Reviewing a minibinder against a Phycisphaerales acyl carrier protein

The serine of the Asp-Ser-Leu motif, where acyl carrier proteins typically carry their phosphopantetheine arm, is the landmark residue of this site. The target is the acyl carrier protein from Phycisphaerales, and the binder is a helical miniprotein of 90 residues. Every structure and every effect on binding described here comes from computation, and none from experiment.

Target sequence: MLLWGLLQGPIWLESRLARRAAGQSRLGRQCIGESRVTEQDIEAKIIDIVAEQLGADKDKISRETSFVDDLNADSLDTVELVMEFEDAFETSIPDDQAENIKTVGQAIEFIKGAQGTD

Starting binder sequence: PPSLETRKFLFQFRFFKKVRSQARAIAAKYDDDDAKLEEEGEELTEKSLKKVMKDFRKEFGKYFSEKQLDELRPVIKMKLPRLVNRVMAQ

The predicted pose of the binder on its target:
């Protein structure tokens, strides 16, 4: 909560300056998007995103964990999670599919399909 | 005939996508100029806010009243600079 409106006004400016000083270099990212990602990588990344966004313990998160029922996410929290998944995996989630993502396992399955792993 | 919960989800999802799109447009315009972004960012935020509100009224005006849509204005104004910061940190 305090992270969103806290008094450290130009915090993004300081972080940006450090990145911009080295920003054009390949240092900026190890891009996972070009390599095949494993299901374990997808699961771990989704769990990290969920834990960070909802303030949940990673030990309490499993594929069967429901965002709403188990982690007390409201609909806004769920929307933000789906948008974070889009950014993390460099994919686009259609509106009707985004509505169907209600558990960690459903998110994993969608990303697996979107990444083309058969 | 979507359910109320489906319409609420779609509204919120499309709302944040539009705000994110505007944040990315702002970040792209001032990619290498932090001082200019800081100086002009509030004016650009107001222009982007007007665009988002116009598009929202056009898309969701039959589901929500003008008063309900106008209540989103301060939310967008608060979130837009934060989303720009998140985009630029990536």
């Amino acid at each position: 909560m305090l992270l969103w409106g806290l008094l450290q006004g130009p915090i993004w400016l300081e972080s940006r300056l450090a990145r911009r000083a080295a920003g054009q270099s390949r240092l900026g990212r190890q891009c996972i998007g070009e390599s095949r990602v494993t299901e374990q990588d997808i699961e771990a990344k989704i769990i990290d995103i969920v834990a960070e966004q909802l303030g949940a313990d990673k030990d309490k998160i499993s594929r069967e964990t429901s965002f709403v029922d188990d982690l007390n996410a409201d609909s806004l929290d769920t929307v933000e999670l789906v948008m974070e998944f889009e950014d993390a995996f460099e994919t686009s989630i259609p509106d009707d599919q985004a509505e169907n993502i209600k558990t960690v396992g459903q998110a994993i399955e969608f990303i697996k399909g979107a990444q083309g792993t058969d | 005939p979507p359910s109320l919960e489906t319409r609420k989800f779609l509204f919120q999802f499309r709302f944040f996508k539009k705000v994110r799109s505007q944040a990315r447009a702002i970040a792209a315009k001032y990619d290498d100029d932090d001082a200019k972004l800081e100086e002009e960012g509030e004016e650009l935020t107001e222009k982007s806010l007007k665009k988002v509100m116009k598009d929202f009224r056009k898309e969701f005006g039959k589901y929500f009243s003008e008063k309900q849509l106008d209540e989103l204005r301060p939310v967008i104004k608060m979130k837009l600079p934060r989303l720009v910061n998140r985009v630029m940190a990536q």

Each mutant is built on the current lead, the best design up to that point, and is compared with it. Substitutions always refer to the binder.

With T45M, in binder helix 2, predicted binding comes out far stronger than for the starting design. The Thr45 version cannot be placed on the target with confidence, so there are no earlier contacts to compare, and Met45 itself keeps no consistent hold on the target. Methionine suits a helix better than the β-branched threonine and may steady the binder's fold, but the contacts do not explain the gain. This mutant becomes the current lead.

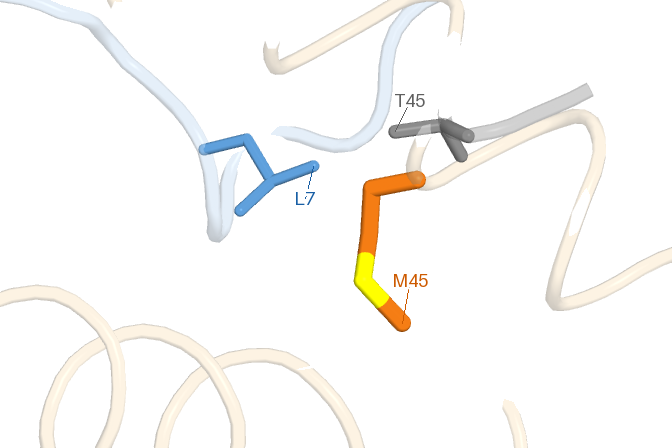
T45M near target Leu7, with the old side chain in gray, the new one in orange and the target's residues in blue. Each close-up shows one of several predicted models, with close polar atoms joined by dashes; a bond that most other predictions lack is treated as absent in the text.

R24K, in helix 1, does not appreciably move predicted binding. Lys24 forms a salt bridge with target Asp87 just as Arg24 does, so either positive side chain appears to serve. Elsewhere, binder Asp31 gains a backbone hydrogen bond to target Arg20, while binder Glu46 and Leu49 come away from target Trp4. The current lead keeps Arg24.

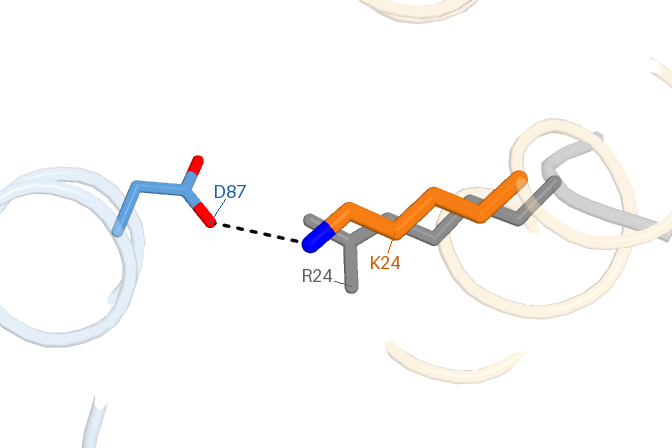
R24K beside target Asp87.

For E42L, in helix 2, the computed call is no real difference. Glutamate and leucine both rest against target Leu7, and making that contact more hydrophobic brings no evident benefit. In helix 3, binder Lys79 trades its salt bridge with target Asp77 for one with Glu80. The substitution is not carried forward.

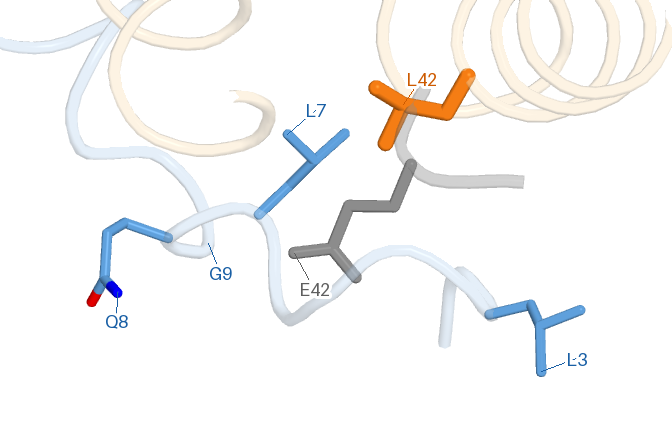
E42L with target Leu3, Leu7, Gln8 and Gly9.

As a result of V84D and R86F, both in helix 3, a great deal of predicted affinity is lost. In the current lead, Val84 lies against target Leu6 and Arg86 forms a salt bridge with target Glu84, whereas the mutant has no reliable placement at all. One substitution puts a charge at a hydrophobic contact, and the other removes a charge that complements an acidic surface. Either could account for the loss, and neither is kept.

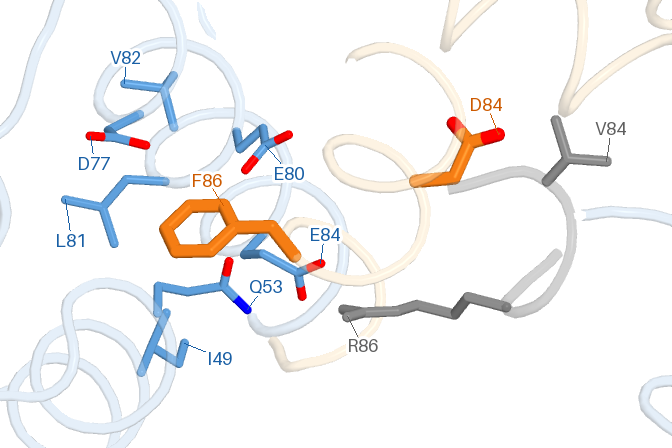
V84D and R86F laid onto the earlier design's pose, with target residues including Gln53, Asp77, Glu80 and Glu84.

Set against the current lead, A89N is logged as about equivalent in predicted binding. Ala89, at the end of helix 3, only grazes target Trp12, Ser15, Arg16 and Arg19, while the larger asparagine settles against Ser15. Binder Leu49 and Leu80 meanwhile lose touch with target Trp4, and binder Leu83 with target Met83. Ala89 stays.

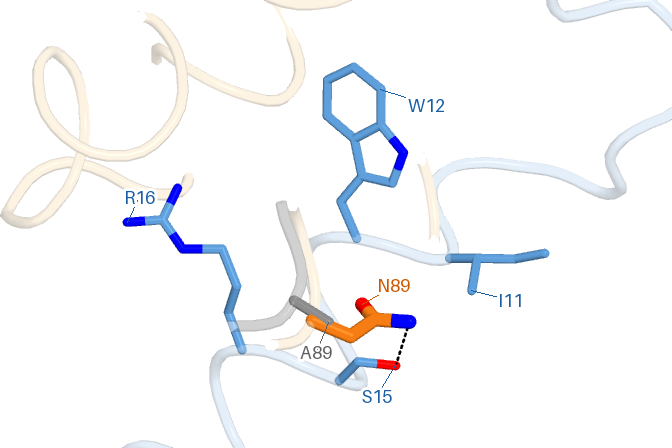
A89N with target Ile11, Trp12, Ser15 and Arg16.

Assuming the binder acquires L37A and E38L in helix 2, the complex is expected to be more stable. Beforehand, Leu37 lies against target Trp12 and Glu38 hardly reaches target Leu13. Afterward, Leu38 meets target Leu6 and Trp12, and Ala37 only brushes Trp12 and Arg16. Moving the leucine along by one residue plausibly aims it better at this nonpolar patch, although the substitutions are not tested separately.

Other contacts shift as well. Binder Lys17 moves its salt bridge from target Glu86 to Asp95, binder Asp31 gains a backbone hydrogen bond to target Arg20, and binder Met45 reaches target Trp4. Both substitutions pass into the current lead.

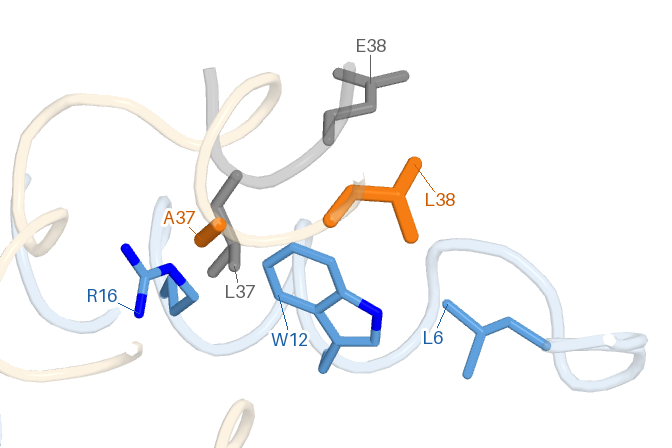
L37A and E38L with target Leu6, Trp12 and Arg16, the old binder laid onto the new pose.

With Q12F and F13W in helix 1 and P81K in helix 3, modelled binding comes out stronger than for the current lead. Gln12 hydrogen bonds to target Ser75 and touches Leu76; Phe12 gives up that bond and covers both Leu76 and Val79. Phe13 already sits among target Val79, Val82, Met83, Asp95 and Ala98. Trp13 keeps these neighbors, extends to target Glu86 and Ile93, and adds a hydrogen bond to Asp95, which a phenyl ring cannot donate. Pro81 touches target Trp4, while Lys81 has no lasting partner.

Elsewhere, binder Glu5 picks up a hydrogen bond to target Ser75 and binder Arg86 gains a salt bridge with target Asp87, while binder Leu38 and Met45 leave target Leu6 and Trp4, respectively. Wider aromatic coverage of the hydrophobic surface may help, as may removing a proline from a helix, but no single substitution can be credited. All three are carried forward.

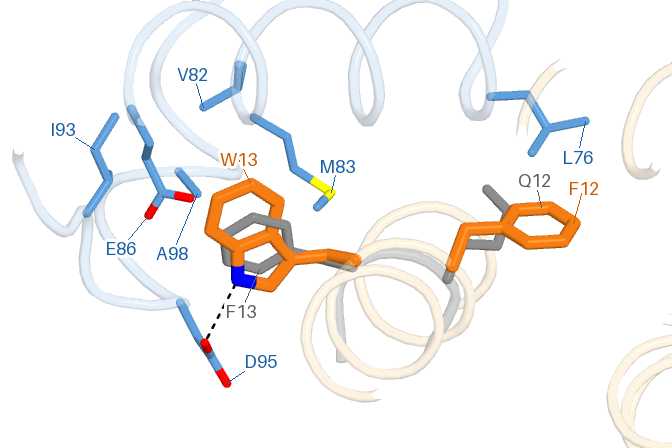
Q12F and F13W with target Leu76, Val82, Met83, Glu86, Ile93, Asp95 and Ala98.

The pairing of W13F with E43K is worth a look, because it leaves predicted binding about where it was. Phe13 retains the core of the tryptophan's contacts but loses target Glu86, Ile93 and the hydrogen bond to Asp95. Position 43, in helix 2, does not engage the target with either charge. Unless Lys43 compensates indirectly, the tryptophan's extra reach matters little, which hints that the previous gain owes more to Q12F or P81K. The current lead keeps Trp13 and Glu43.

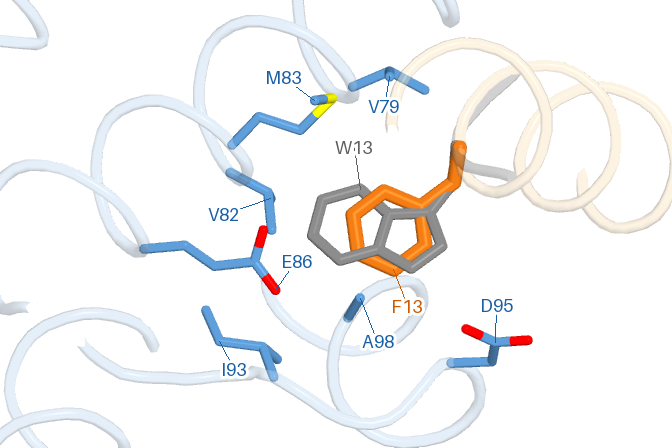
W13F among target Val79, Val82, Met83, Glu86, Ile93, Asp95 and Ala98.

For K79R, in helix 3, the prediction is essentially a tie. Arginine reproduces what lysine does, lying along target Leu76 and Glu80 and forming salt bridges with Asp77 and Glu80. Nearby, binder Arg82 loses its hydrogen bond to target Gln53, and binder Arg82 and Arg86 fit less closely against target Glu80 and Glu84. Either long cation seems adequate here, and Lys79 is retained.

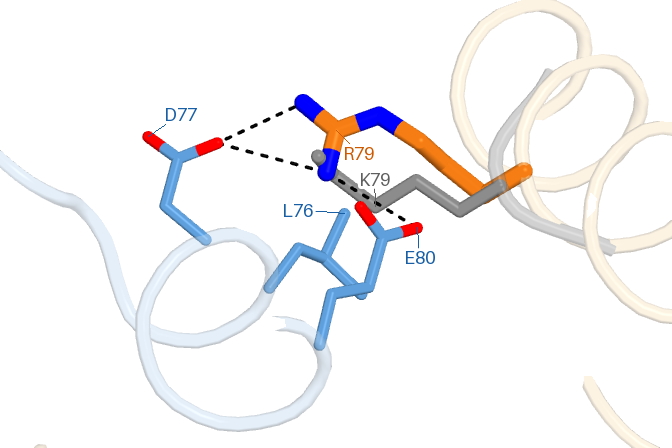
K79R with target Leu76, Asp77 and Glu80.

As a result of F12V in helix 1 and L38W in helix 2, computed affinity falls. Val12 still touches target Leu76 and Val79, and Trp38 meets target Pro10 and Trp12 just as Leu38 does, but binder Phe16 comes off target Leu76. Valine may cover its patch less fully than phenylalanine, or tryptophan may be too bulky for its place. The largely unchanged contacts cannot decide between these readings, and both substitutions are dropped.

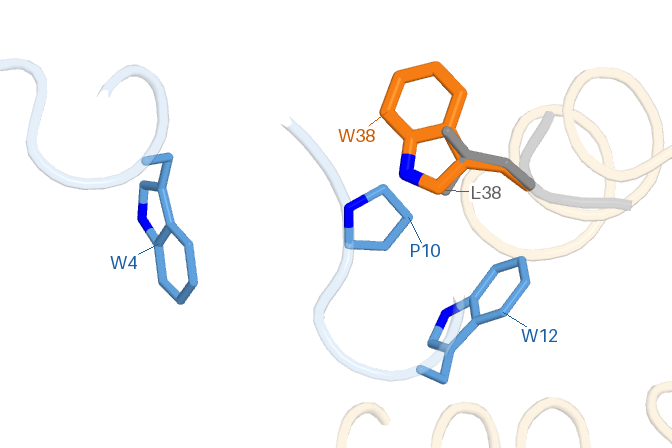
L38W with target Trp4, Pro10 and Trp12.

The mutant combining K8F and K17P in helix 1 with R82M in helix 3 registers as worse than the current lead in predicted binding. Position 8 only skims target Ser75 with either side chain, and Pro17 touches target Met83 as Lys17 does. Met82, however, gives up everything Arg82 has, namely a hydrogen bond to target Gln53 and a closely packed salt bridge with Glu80. That loss is one likely cause. Another is the proline, which lacks the backbone NH needed for regular helical hydrogen bonding. None of the three is adopted.

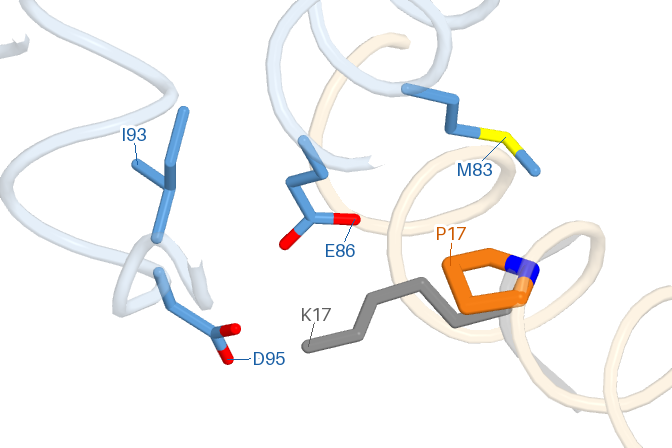
K17P with target Met83, Glu86, Ile93 and Asp95.

If the binder takes on R14D, R24H and D32E, the complex is predicted to be about as stable as before. In helix 1, Asp14 loses the salt bridge that Arg14 makes with target Asp95, and His24 replaces a salt bridge to target Asp87 with a hydrogen bond to target Arg26. In the following loop, Asp32 is only just in reach of target Arg16 and Arg20, while the longer Glu32 forms a salt bridge with Arg20. The new interactions may offset the lost ones, or these salt bridges may simply contribute little. The current lead is unchanged.

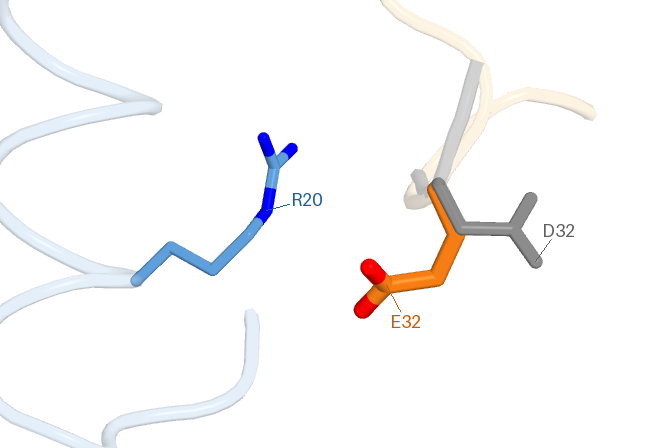
D32E beside target Arg20.

With F9Y and F16D, both in helix 1, predicted binding comes out far weaker than for the current lead. Tyr9 keeps the contacts of Phe9 with target Thr78, Val79, Ala98 and Glu99 and adds a hydrogen bond to the backbone of Ala98. Phe16 spans target Leu76, Val79 and Met83, whereas Asp16 loses Leu76 and places a carboxylate against the remaining nonpolar side chains. Binder Leu83 also parts from target Met83. The cost of burying a charge makes F16D the likelier cause, though the tyrosine is not tested alone. Both are discarded.

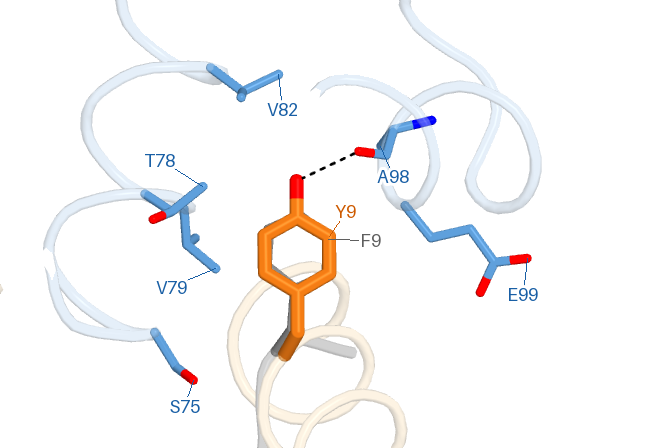
F9Y with target Ser75, Thr78, Val79, Val82, Ala98 and Glu99.

A89N, tried again on the current lead, makes no appreciable difference to modelled binding. Ala89 now rests on target Trp12. Asn89 preserves that contact, adds target Ser15 and makes a backbone hydrogen bond to target Arg19. In both backgrounds, then, extra polar contact at the end of helix 3 brings no clear return, perhaps because water serves these groups about as well. Alanine is kept.

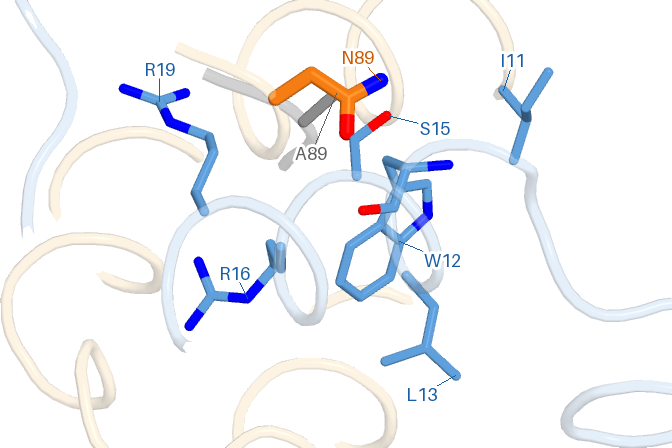
A89N with target Ile11, Trp12, Leu13, Ser15, Arg16 and Arg19.

For E39K, in helix 2, the call is little or no change in predicted affinity. Neither glutamate nor lysine holds a persistent contact with the target, which probably explains why a charge reversal right next to binder Leu38 is tolerated. Glu39 remains.

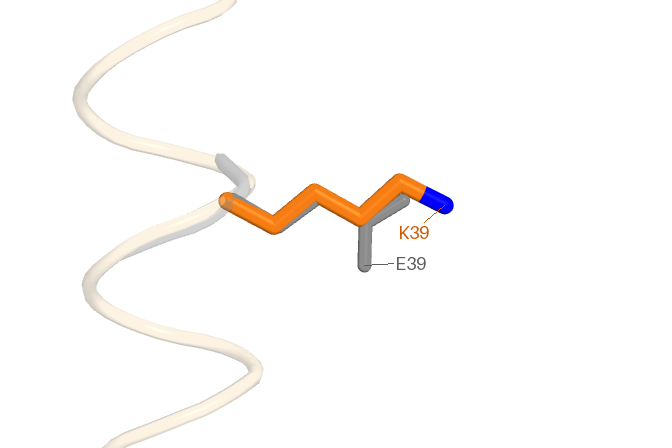
E39K, with no target residue close enough to be drawn.

As a result of I76F and V87L, both in helix 3, predicted affinity drops. Binder Phe76 lies against target Leu76, as Ile76 does, and Leu87 loses the faint contact that Val87 has with target Arg26. In helix 1, binder Phe16 comes away from target Val79. Larger side chains in helix 3 may be disturbing the aromatic face of helix 1, but the contacts do not show which substitution is responsible. Neither goes forward.

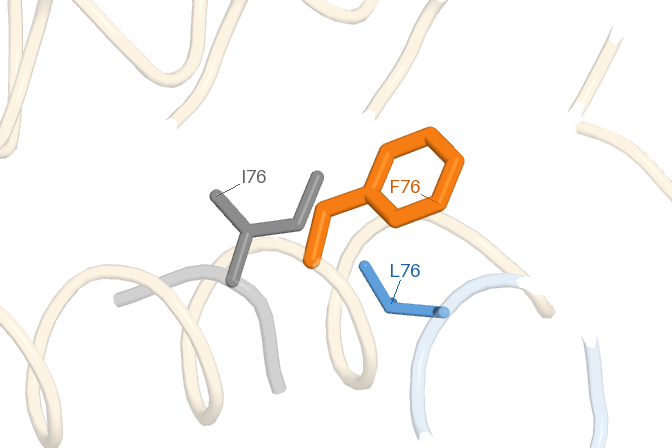
I76F beside target Leu76.

Compared with the current lead, Y30I with I76V goes down as roughly equivalent in computed binding. Position 30, in the loop after helix 1, hydrogen bonds to target Arg16 through its backbone, so isoleucine can do the same job as tyrosine. Val76 is shorter than Ile76 and scarcely reaches target Leu76, apparently at little cost. The current lead keeps Tyr30 and Ile76.

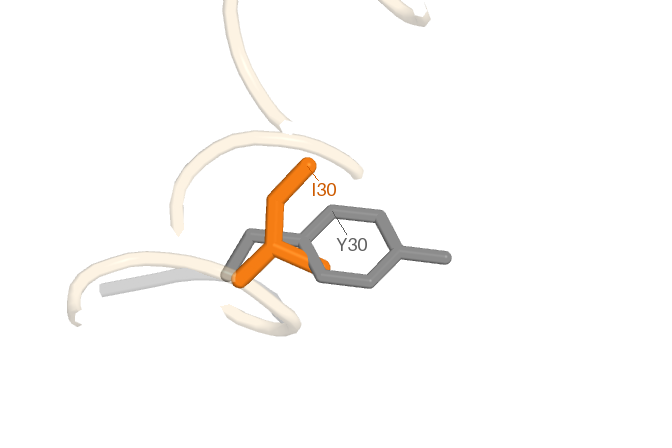
Y30I, with no target residue near enough to appear.

Assuming the binder acquires E5Q, early in helix 1, the modelled complex is about as stable as before. Glu5 hydrogen bonds to target Ser75, while Gln5 makes only glancing contact with it. The bond to the landmark serine therefore appears dispensable. The substitution is not taken up.

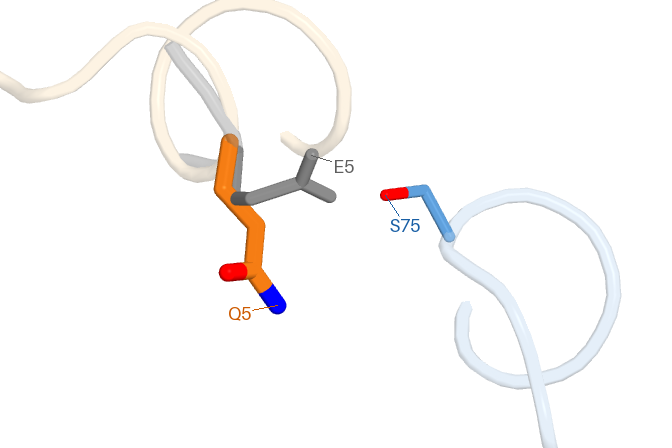
E5Q beside target Ser75.

The best design overall is the one completed by Q12F, F13W and P81K, which also carries T45M, L37A and E38L. It is predicted to bind far better than the starting design, and its interface is modelled with confidence.

Final binder sequence: PPSLETRKFLFFWRFFKKVRSQARAIAAKYDDDDAKALEEGEELMEKSLKKVMKDFRKEFGKYFSEKQLDELRPVIKMKLKRLVNRVMAQ

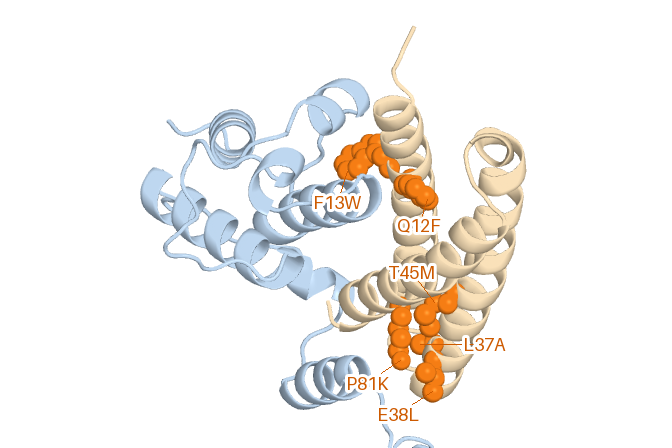
The whole final complex, with the target in pale blue, the binder in pale orange and the side chains that differ from the start as orange spheres.

The predictions favor a binder that lays an aromatic helix face over target Leu76, Val79, Val82, Met83 and Ala98. Here that face is binder Phe9, Phe12, Trp13 and Phe16, and phenylalanine appears to serve about as well at position 13. Beside it, they favor long positive side chains facing target Asp77, Glu80, Glu84 and Asp87, supplied by lysine or arginine at binder position 79 and by Arg82 and Arg86. At the separate patch around target Pro10 and Trp12, the preferred arrangement is binder Leu38 with alanine at 37, while binder Asp31 and Asp34 pair with the nearby target arginines. Binder Met45 is worth keeping, since it brings a large predicted gain on its own despite having no stable place in the final interface.

The changes to avoid are inferred from mutants with several substitutions, so each is a suspect rather than a proven cause. The largest predicted losses accompany aspartate at the hydrophobic binder positions 16 and 84, the latter together with removal of Arg86. Plain losses accompany removal of Arg82 with a proline in helix 1, a smaller residue at 12 with a bulkier one at 38, and added bulk at 76 and 87. The substitutions tried at binder positions 5, 14, 24, 30, 32, 39, 42, 43 and 89 leave predicted binding about level, which makes these the likeliest places to adjust other properties of the binder.